Biochemist: The target is an endonuclease from Methylorubrum, possibly a single domain of it: MICAVYLLAHKRDGTLYLGVTKDLSRRIWEHKTKAAPGFSARYAVDRLVWYEVYDRIDEAIAPEKALKKWRRAWKVALIEAMNPDWSDLYERLNA

The starting design is a 65-residue minibinder: DPALRAFLRLLAEVRRRLGPDATGREILRALIERLEAQGMPPPEEPEPNDLNSDSPEFFDRDIRQ

Predicted complex (target, then binder):
Amino acid sequence: MICAVYLLAHKRDGTLYLGVTKDLSRRIWEHKTKAAPGFSARYAVDRLVWYEVYDRIDEAIAPEKALKKWRRAWKVALIEAMNPDWSDLYERLNA
Amino acid sequence: DPALRAFLRLLAEVRRRLGPDATGREILRALIERLEAQGMPPPEEPEPNDLNSDSPEFFDRDIRQ
């Protein structure tokens, strides 16, 4: 299981969804299959465009709180610096 | 946007200082520390996170599992 802070996007430069999870692969699968009702299901926000791994979930809380307060443009810049194609990283998790 | 330009410069500086082997976690931590040291205002502003776009921003925590 992978603890992570992550961003989903609908498309390049589209709606962003910030999350934190104890199990990244399960959580993204839930977003993609709409098994978890909520905003991501309503707006089809299910492309994993960015994440950072932590050894423990409590280590991910402070980064998540910081990112929650960042301007959208800063989150977009972070994504593009590390994933300029806005590729769906989910398949890489399962490879 | 001058704040975006400043952020991009900071990101480039952090990446250069940490080197090509730096993890994304190390880069993110350094960014957060630098923004806080520069006196980033307290989070009293829910900014529109979706500048010039129709896309809303949402947050969720999956930490109870």

Where does it sit?

Structural biologist: Its two helices cover a largely hydrophobic patch around target W70 and W74, while a long loop reaches toward target T21 and R27. Every structure and outcome here comes from prediction, not measurement. Each step is compared with the best design so far, the reference.

Biochemist: What does F59P do?

Structural biologist: Binder F59, in the loop, rests against target K68. The variant scores level with the reference and is not kept. Proline finds no stable partner, but the pose shifts and binder L51 pairs its backbone with target L16 and L18, perhaps compensating.

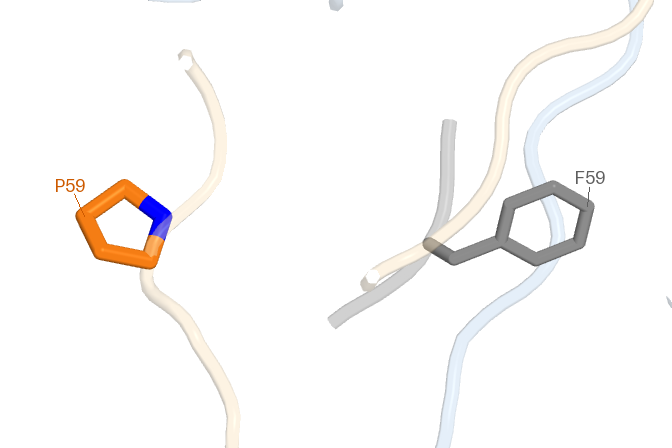
F59P, with the old binder overlaid on the new pose, shows the old side chain in gray and the new in orange; target residues, blue in close-ups, are too distant to appear. In every panel, a dashed line is a polar contact in that particular model; the discussion ignores those that don't recur across predictions.

Biochemist: And E57M?

Structural biologist: Binder loop residue E57 only grazes target K68. Computed binding holds steady, so the reference stays. The pose shifts and methionine makes no lasting contact, suggesting little is at stake here.

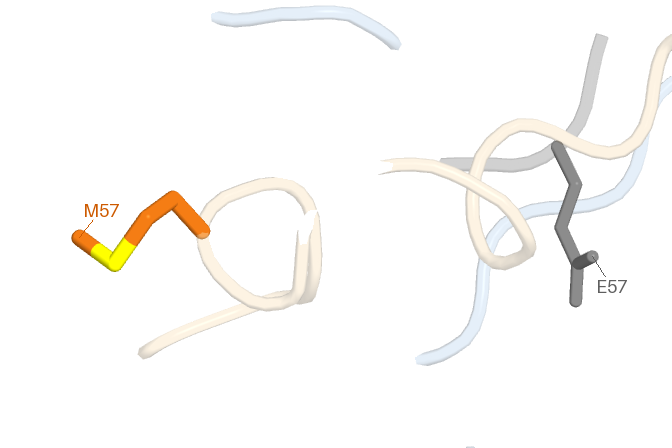
E57M, with the old binder overlaid on the new pose and no target residue nearby.

Biochemist: What about F58I next door?

Structural biologist: Binder F58 brushes target Y17. There is no appreciable predicted change, and F58 remains. In a shifted pose, isoleucine has no steady partner and binder M40 leaves target W74, apparently at little cost.

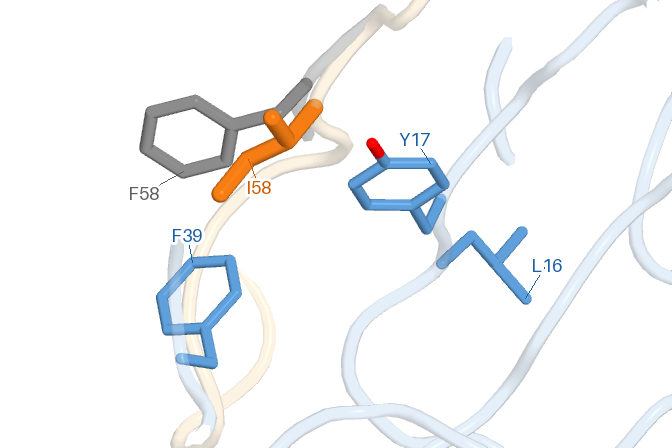
F58I with target L16, Y17 and F39.

Biochemist: How does S55D fare?

Structural biologist: Binder S55, also in the loop, has no stable target contact. The result is a tie, leaving the reference in place. The pose moves and binder N52 meets target L18, but the aspartate stays unengaged, which may be why its charge is tolerated.

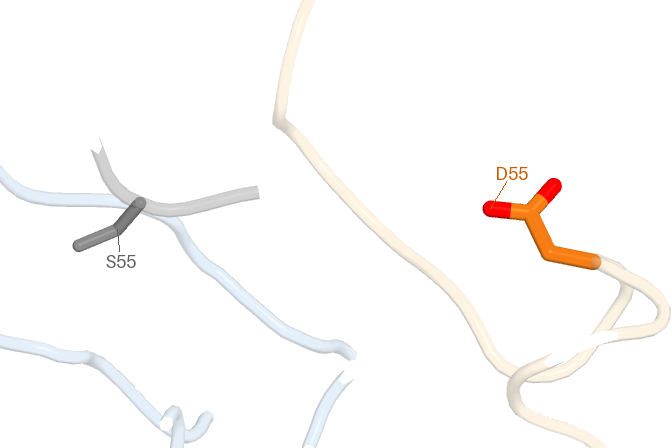
S55D, with the old binder overlaid on the new pose and no target residue in range.

Biochemist: What happens with R25M/D50S?

Structural biologist: Binder R25, in helix 2, hydrogen-bonds to target E52 and V53 and lies against Y54; binder loop residue D50 has no steady partner. The modelled interface deteriorates, and the pair is dropped. No reliable pose emerges. Losing arginine's polar group could matter, but the substitutions cannot be separated.

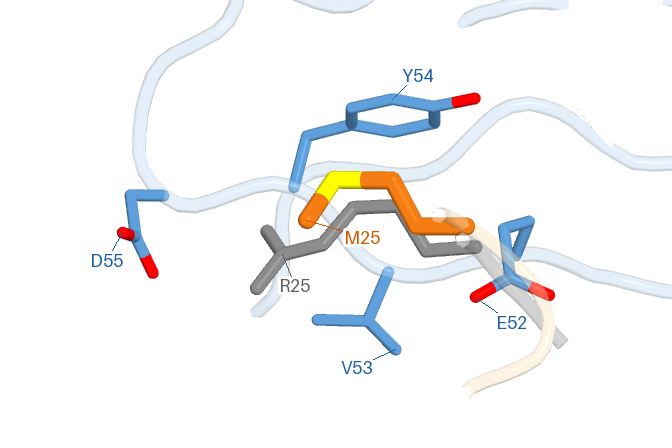
R25M with target E52, V53, Y54 and D55.

Biochemist: And L35I/E47D?

Structural biologist: Binder L35, in helix 2, contacts target W70 and W74, while binder E47, in the loop, skims target R71. This is a predicted gain and becomes the reference. Isoleucine keeps both tryptophans, and aspartate lies against target R72. The pose shifts, adding backbone hydrogen bonds from binder A3 to target W74 and binder P41 to target R71, though binder I63 leaves target I57. Altered branching and a shorter acid may seat the binder better, but neither earns credit alone.

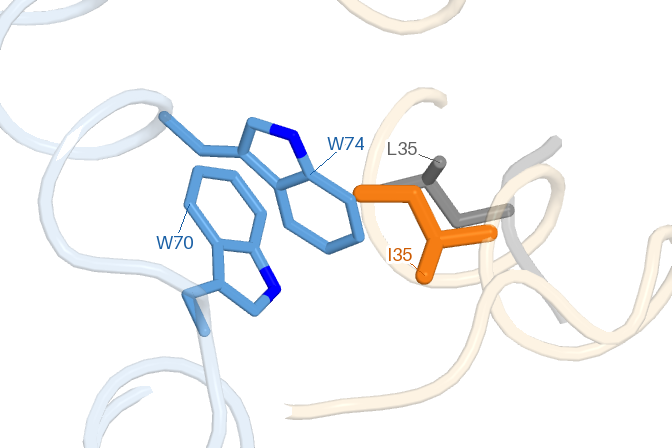
L35I with target W70 and W74.

Biochemist: What does F7M do in helix 1?

Structural biologist: Binder F7 touches target W70, W74 and A77. The variant scores alongside the reference and is set aside. Methionine keeps the latter two contacts, while binder L4 and L8 settle against target A77. That repacking may offset the missing ring.

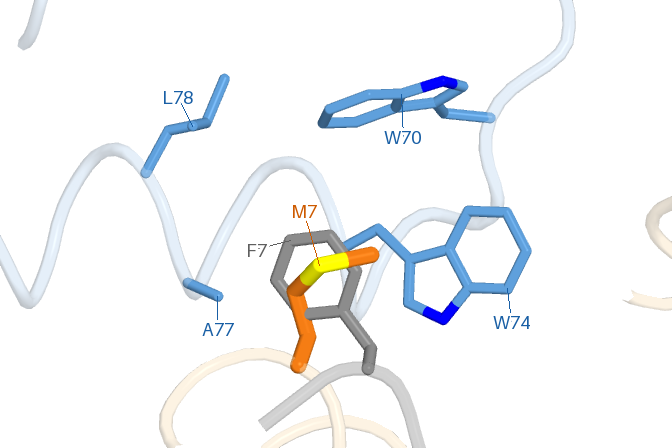
F7M with target W70, W74, A77 and L78.

Biochemist: How about P42L?

Structural biologist: Binder P42, in the loop, sits against target K69. The modelled interface improves, and P42L is carried forward. Leucine retains that contact and reaches target W74, probably extending the hydrophobic cover over the tryptophans. Binder P43 also gains target W70, and binder D62 hydrogen-bonds to target T21.

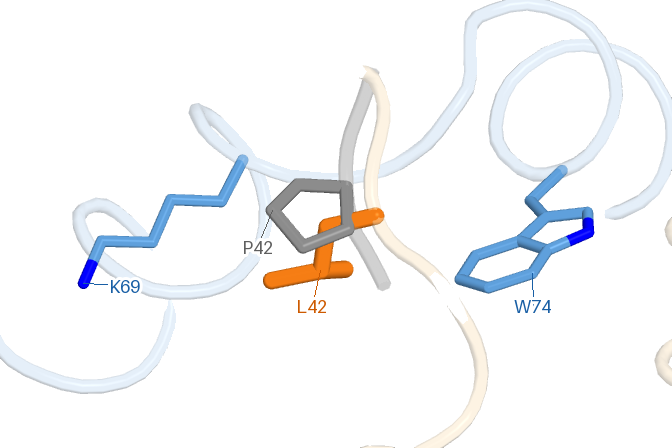
P42L with target K69 and W74.

Biochemist: What comes of R25K/R64N?

Structural biologist: Binder R25 now has a salt bridge to target D55 besides its earlier partners; binder R64, near the loop's end, has no steady contact. Computed binding is essentially unchanged, and neither substitution is kept. Lysine retains target E52 and Y54 but loses V53 and D55, while asparagine grazes target K22. The D55 bridge therefore looks dispensable, unless a new one between binder R61 and target E64 compensates.

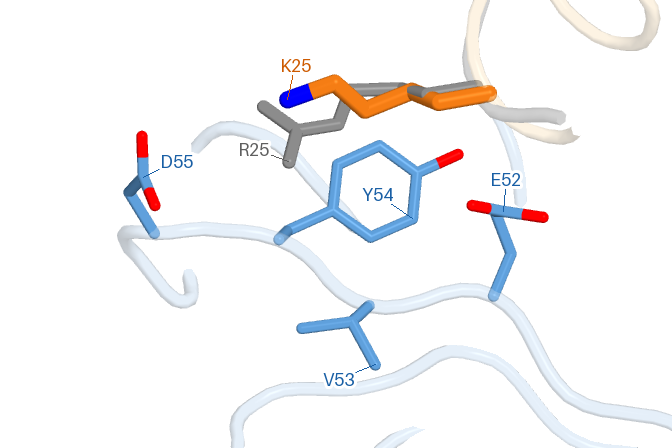
R25K with target E52, V53, Y54 and D55.

Biochemist: And S55D/F59N?

Structural biologist: Binder S55 is still unengaged, and binder F59 now just brushes target P37. The prediction hardly moves, so the reference stands. Aspartate finds no partner, while asparagine hydrogen-bonds through its backbone to target R27. Neither side chain seems to contribute much.

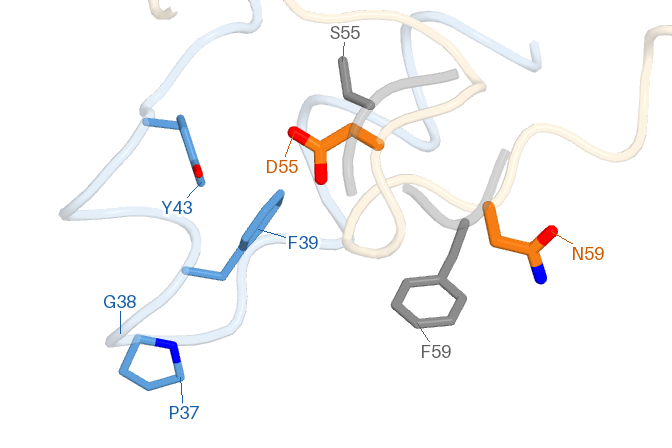
S55D/F59N with target P37, G38, F39 and Y43.

Biochemist: What about L28A/S55P?

Structural biologist: Binder L28, in helix 2, nestles among target W50, E52, L67 and W70, whereas binder S55 has no regular partner. The predicted loss is large, and the pair is discarded. The variant has no dependable pose. Alanine probably leaves a hydrophobic cavity, although proline could also distort the loop.

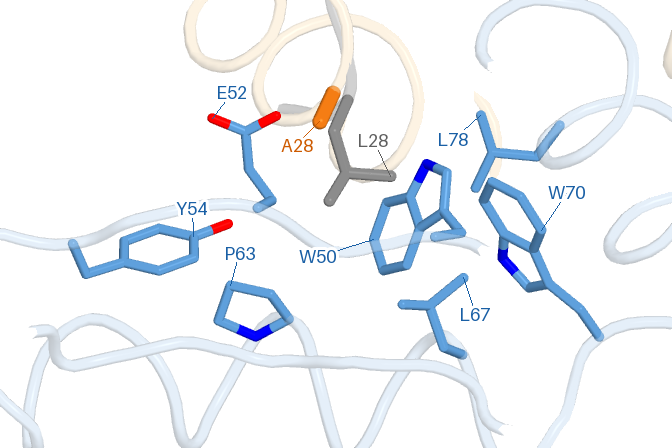
L28A, overlaid on the earlier design's pose, with target W50, E52, Y54, P63, L67, W70 and L78.

Biochemist: How does I32V/N52V compare?

Structural biologist: Binder I32, in helix 2, contacts target P63, A66 and W70; binder N52, in the loop, contacts target L18 and K68. It scores below the reference and is dropped. Binder V32 keeps only target A66, binder V52 disengages, and binder N49 and L51 lose their backbone pairing with target L16. Thinner packing, a loosened loop or both could be responsible.

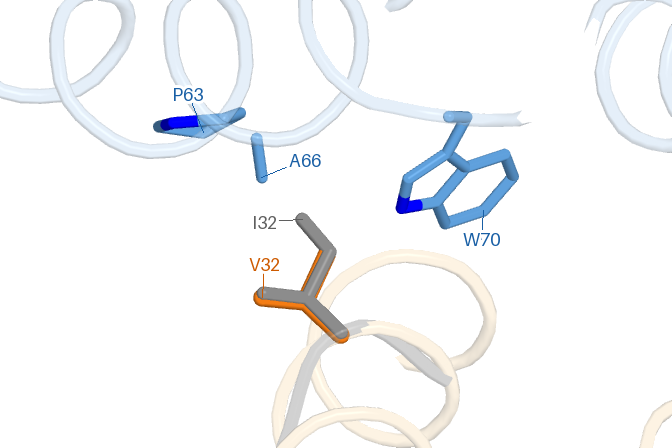
I32V with target P63, A66 and W70.

Biochemist: What does A3Q/F59P do?

Structural biologist: Binder A3, in helix 1, touches target R71 and bonds through its backbone to target W74; binder F59 skims target P37. Computed binding goes up, making this the reference. Glutamine keeps alanine's contacts, proline grazes target G38, and binder R61 bridges to target E64. That bridge also appears in the neutral R25K/R64N step, so the contacts do not readily explain the gain. F59P alone is neutral, but in a different background, which leaves the credit unresolved.

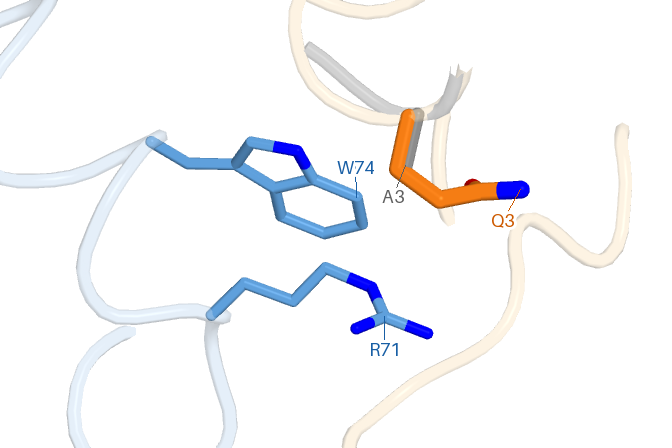
A3Q with target R71 and W74.

Biochemist: And D50W/D54Q?

Structural biologist: Both loop aspartates now form salt bridges, binder D50 with target R72 and K75, and binder D54 with target K68. The outcome is a predicted loss, so both acids stay. Tryptophan merely brushes target L16, glutamine merely brushes target K68, and binder N49 and L51 lose backbone hydrogen bonds. Negative charge plausibly holds the loop against this basic surface, though tryptophan's bulk may also interfere.

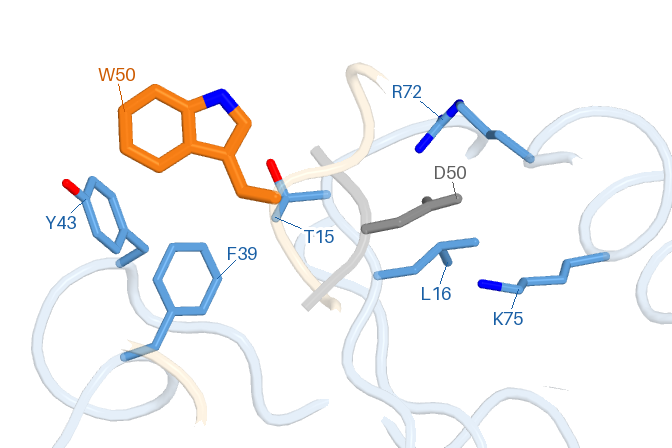
D50W with target T15, L16, F39, Y43, R72 and K75.

Biochemist: What happens with F58Y/D62L?

Structural biologist: In the loop, binder F58 now lies against target Y17 and F39; binder D62 contacts target T21 and R27 and bridges to R26. The variant matches the reference without replacing it. Tyrosine keeps the aromatic packing and adds a hydrogen bond to target H31, while leucine loses the aspartate's contacts. The effects may cancel.

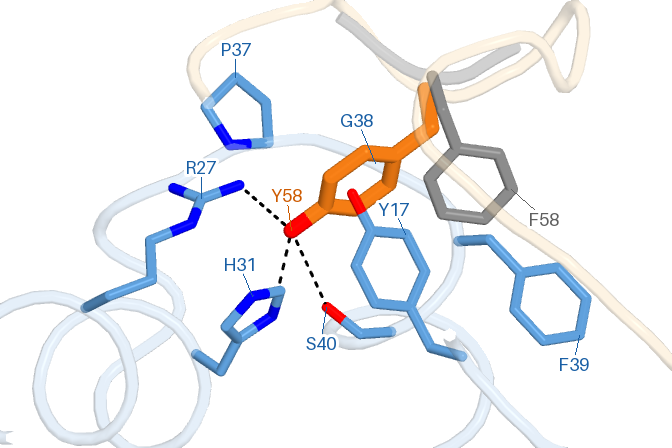
F58Y with target Y17, R27, H31, P37, G38, F39 and S40.

Biochemist: How about Q3D/R64K?

Structural biologist: Binder Q3 contacts target R71 and W74, and binder R64 sits near the like-charged target R26. Computed binding goes down, and the pair is not kept. Aspartate preserves the contacts and even adds a salt bridge to target R71; lysine has no steady partner, and binder R61 loses target E64. These changes offer no clear explanation, but show that a new salt bridge guarantees nothing.

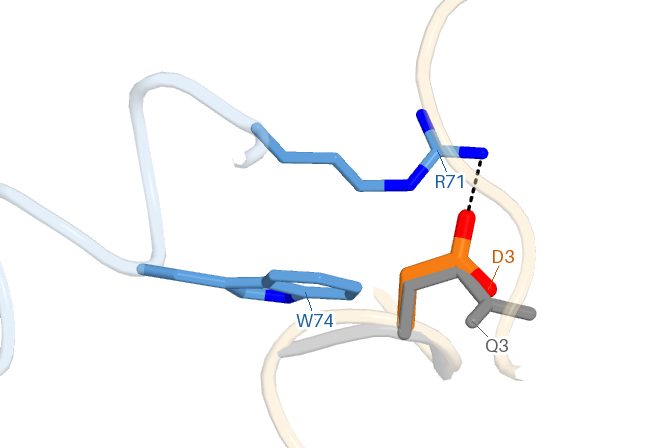
Q3D with target R71 and W74.

Biochemist: What does R64Y do alone?

Structural biologist: Binder R64 again starts near target R26. The modelled interface is about as good as before, and the reference holds. Tyrosine makes no lasting contact, and the bridge from binder R61 to target E64 disappears. Either both charge interactions are minor, or relieving the repulsion balances the lost bridge.

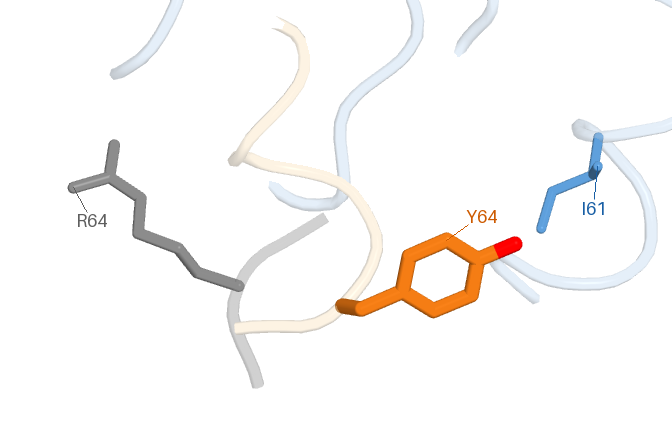
R64Y, with the old binder overlaid on the new pose, beside target I61.

Biochemist: And R25Y/D50E?

Structural biologist: Binder R25 contacts target E52 and Y54 and bridges to D55; binder D50 bridges to target R72 and K75. The modelled interface deteriorates, so neither substitution is adopted. Tyrosine keeps target E52 and Y54 but loses D55, glutamate bridges only to target K75, and binder R61 and D62 lose contacts too. Poorer charge pairing at either substituted position is a possible cause.

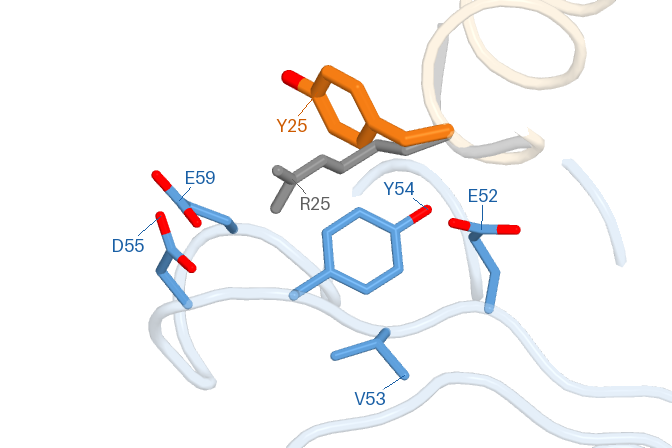
R25Y with target E52, V53, Y54, D55 and E59.

Biochemist: Which design comes out best overall?

Structural biologist: The one carrying A3Q/L35I/P42L/E47D/F59P, which scores far above the start and has a confidently predicted interface: DPQLRAFLRLLAEVRRRLGPDATGREILRALIERIEAQGMPLPEEPDPNDLNSDSPEFPDRDIRQ

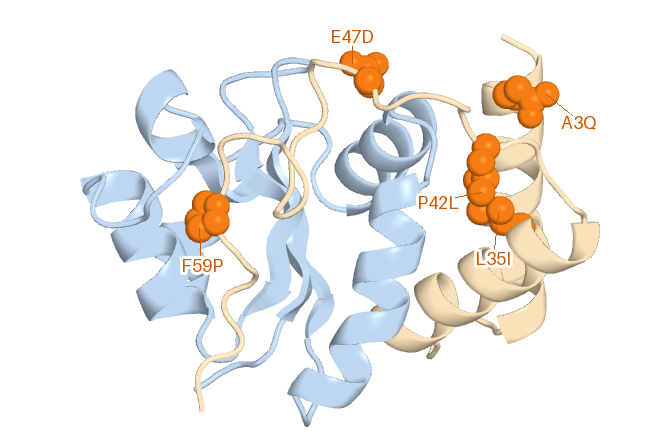
The whole final complex, with the target pale blue, the binder pale orange and side chains that differ from the start as orange spheres.

Biochemist: So what does this target want from a binder?

Structural biologist: The predictions favor hydrophobic cover over target W70 and W74 and their surroundings, supplied by binder F7, L28, L31, I32, I35, M40 and L42. Leucine at 42 is the only gain traced to a single substitution, and methionine is tolerated at 7. Avoid shrinking binder 28 or 32, bearing in mind that both warnings come from paired substitutions.

Along the loop, they favor backbone pairing of binder N49 and L51 with the target strand at L16 and L18, and aspartates at binder 50 and 54 facing target R72, K75 and K68. At binder 25, beside target E52 and D55, arginine or lysine appears suitable. Every replacement of binder D50, and each uncharged replacement of R25, accompanies a predicted loss, although none is isolated.

Binder Q3, D47 and P59 are worth retaining as members of favorable pairs, while positions 55, 58 and 64 show some tolerance. Extra polar contacts there or elsewhere need not help, so the predictions favor preserving the hydrophobic packing and the anchored loop first.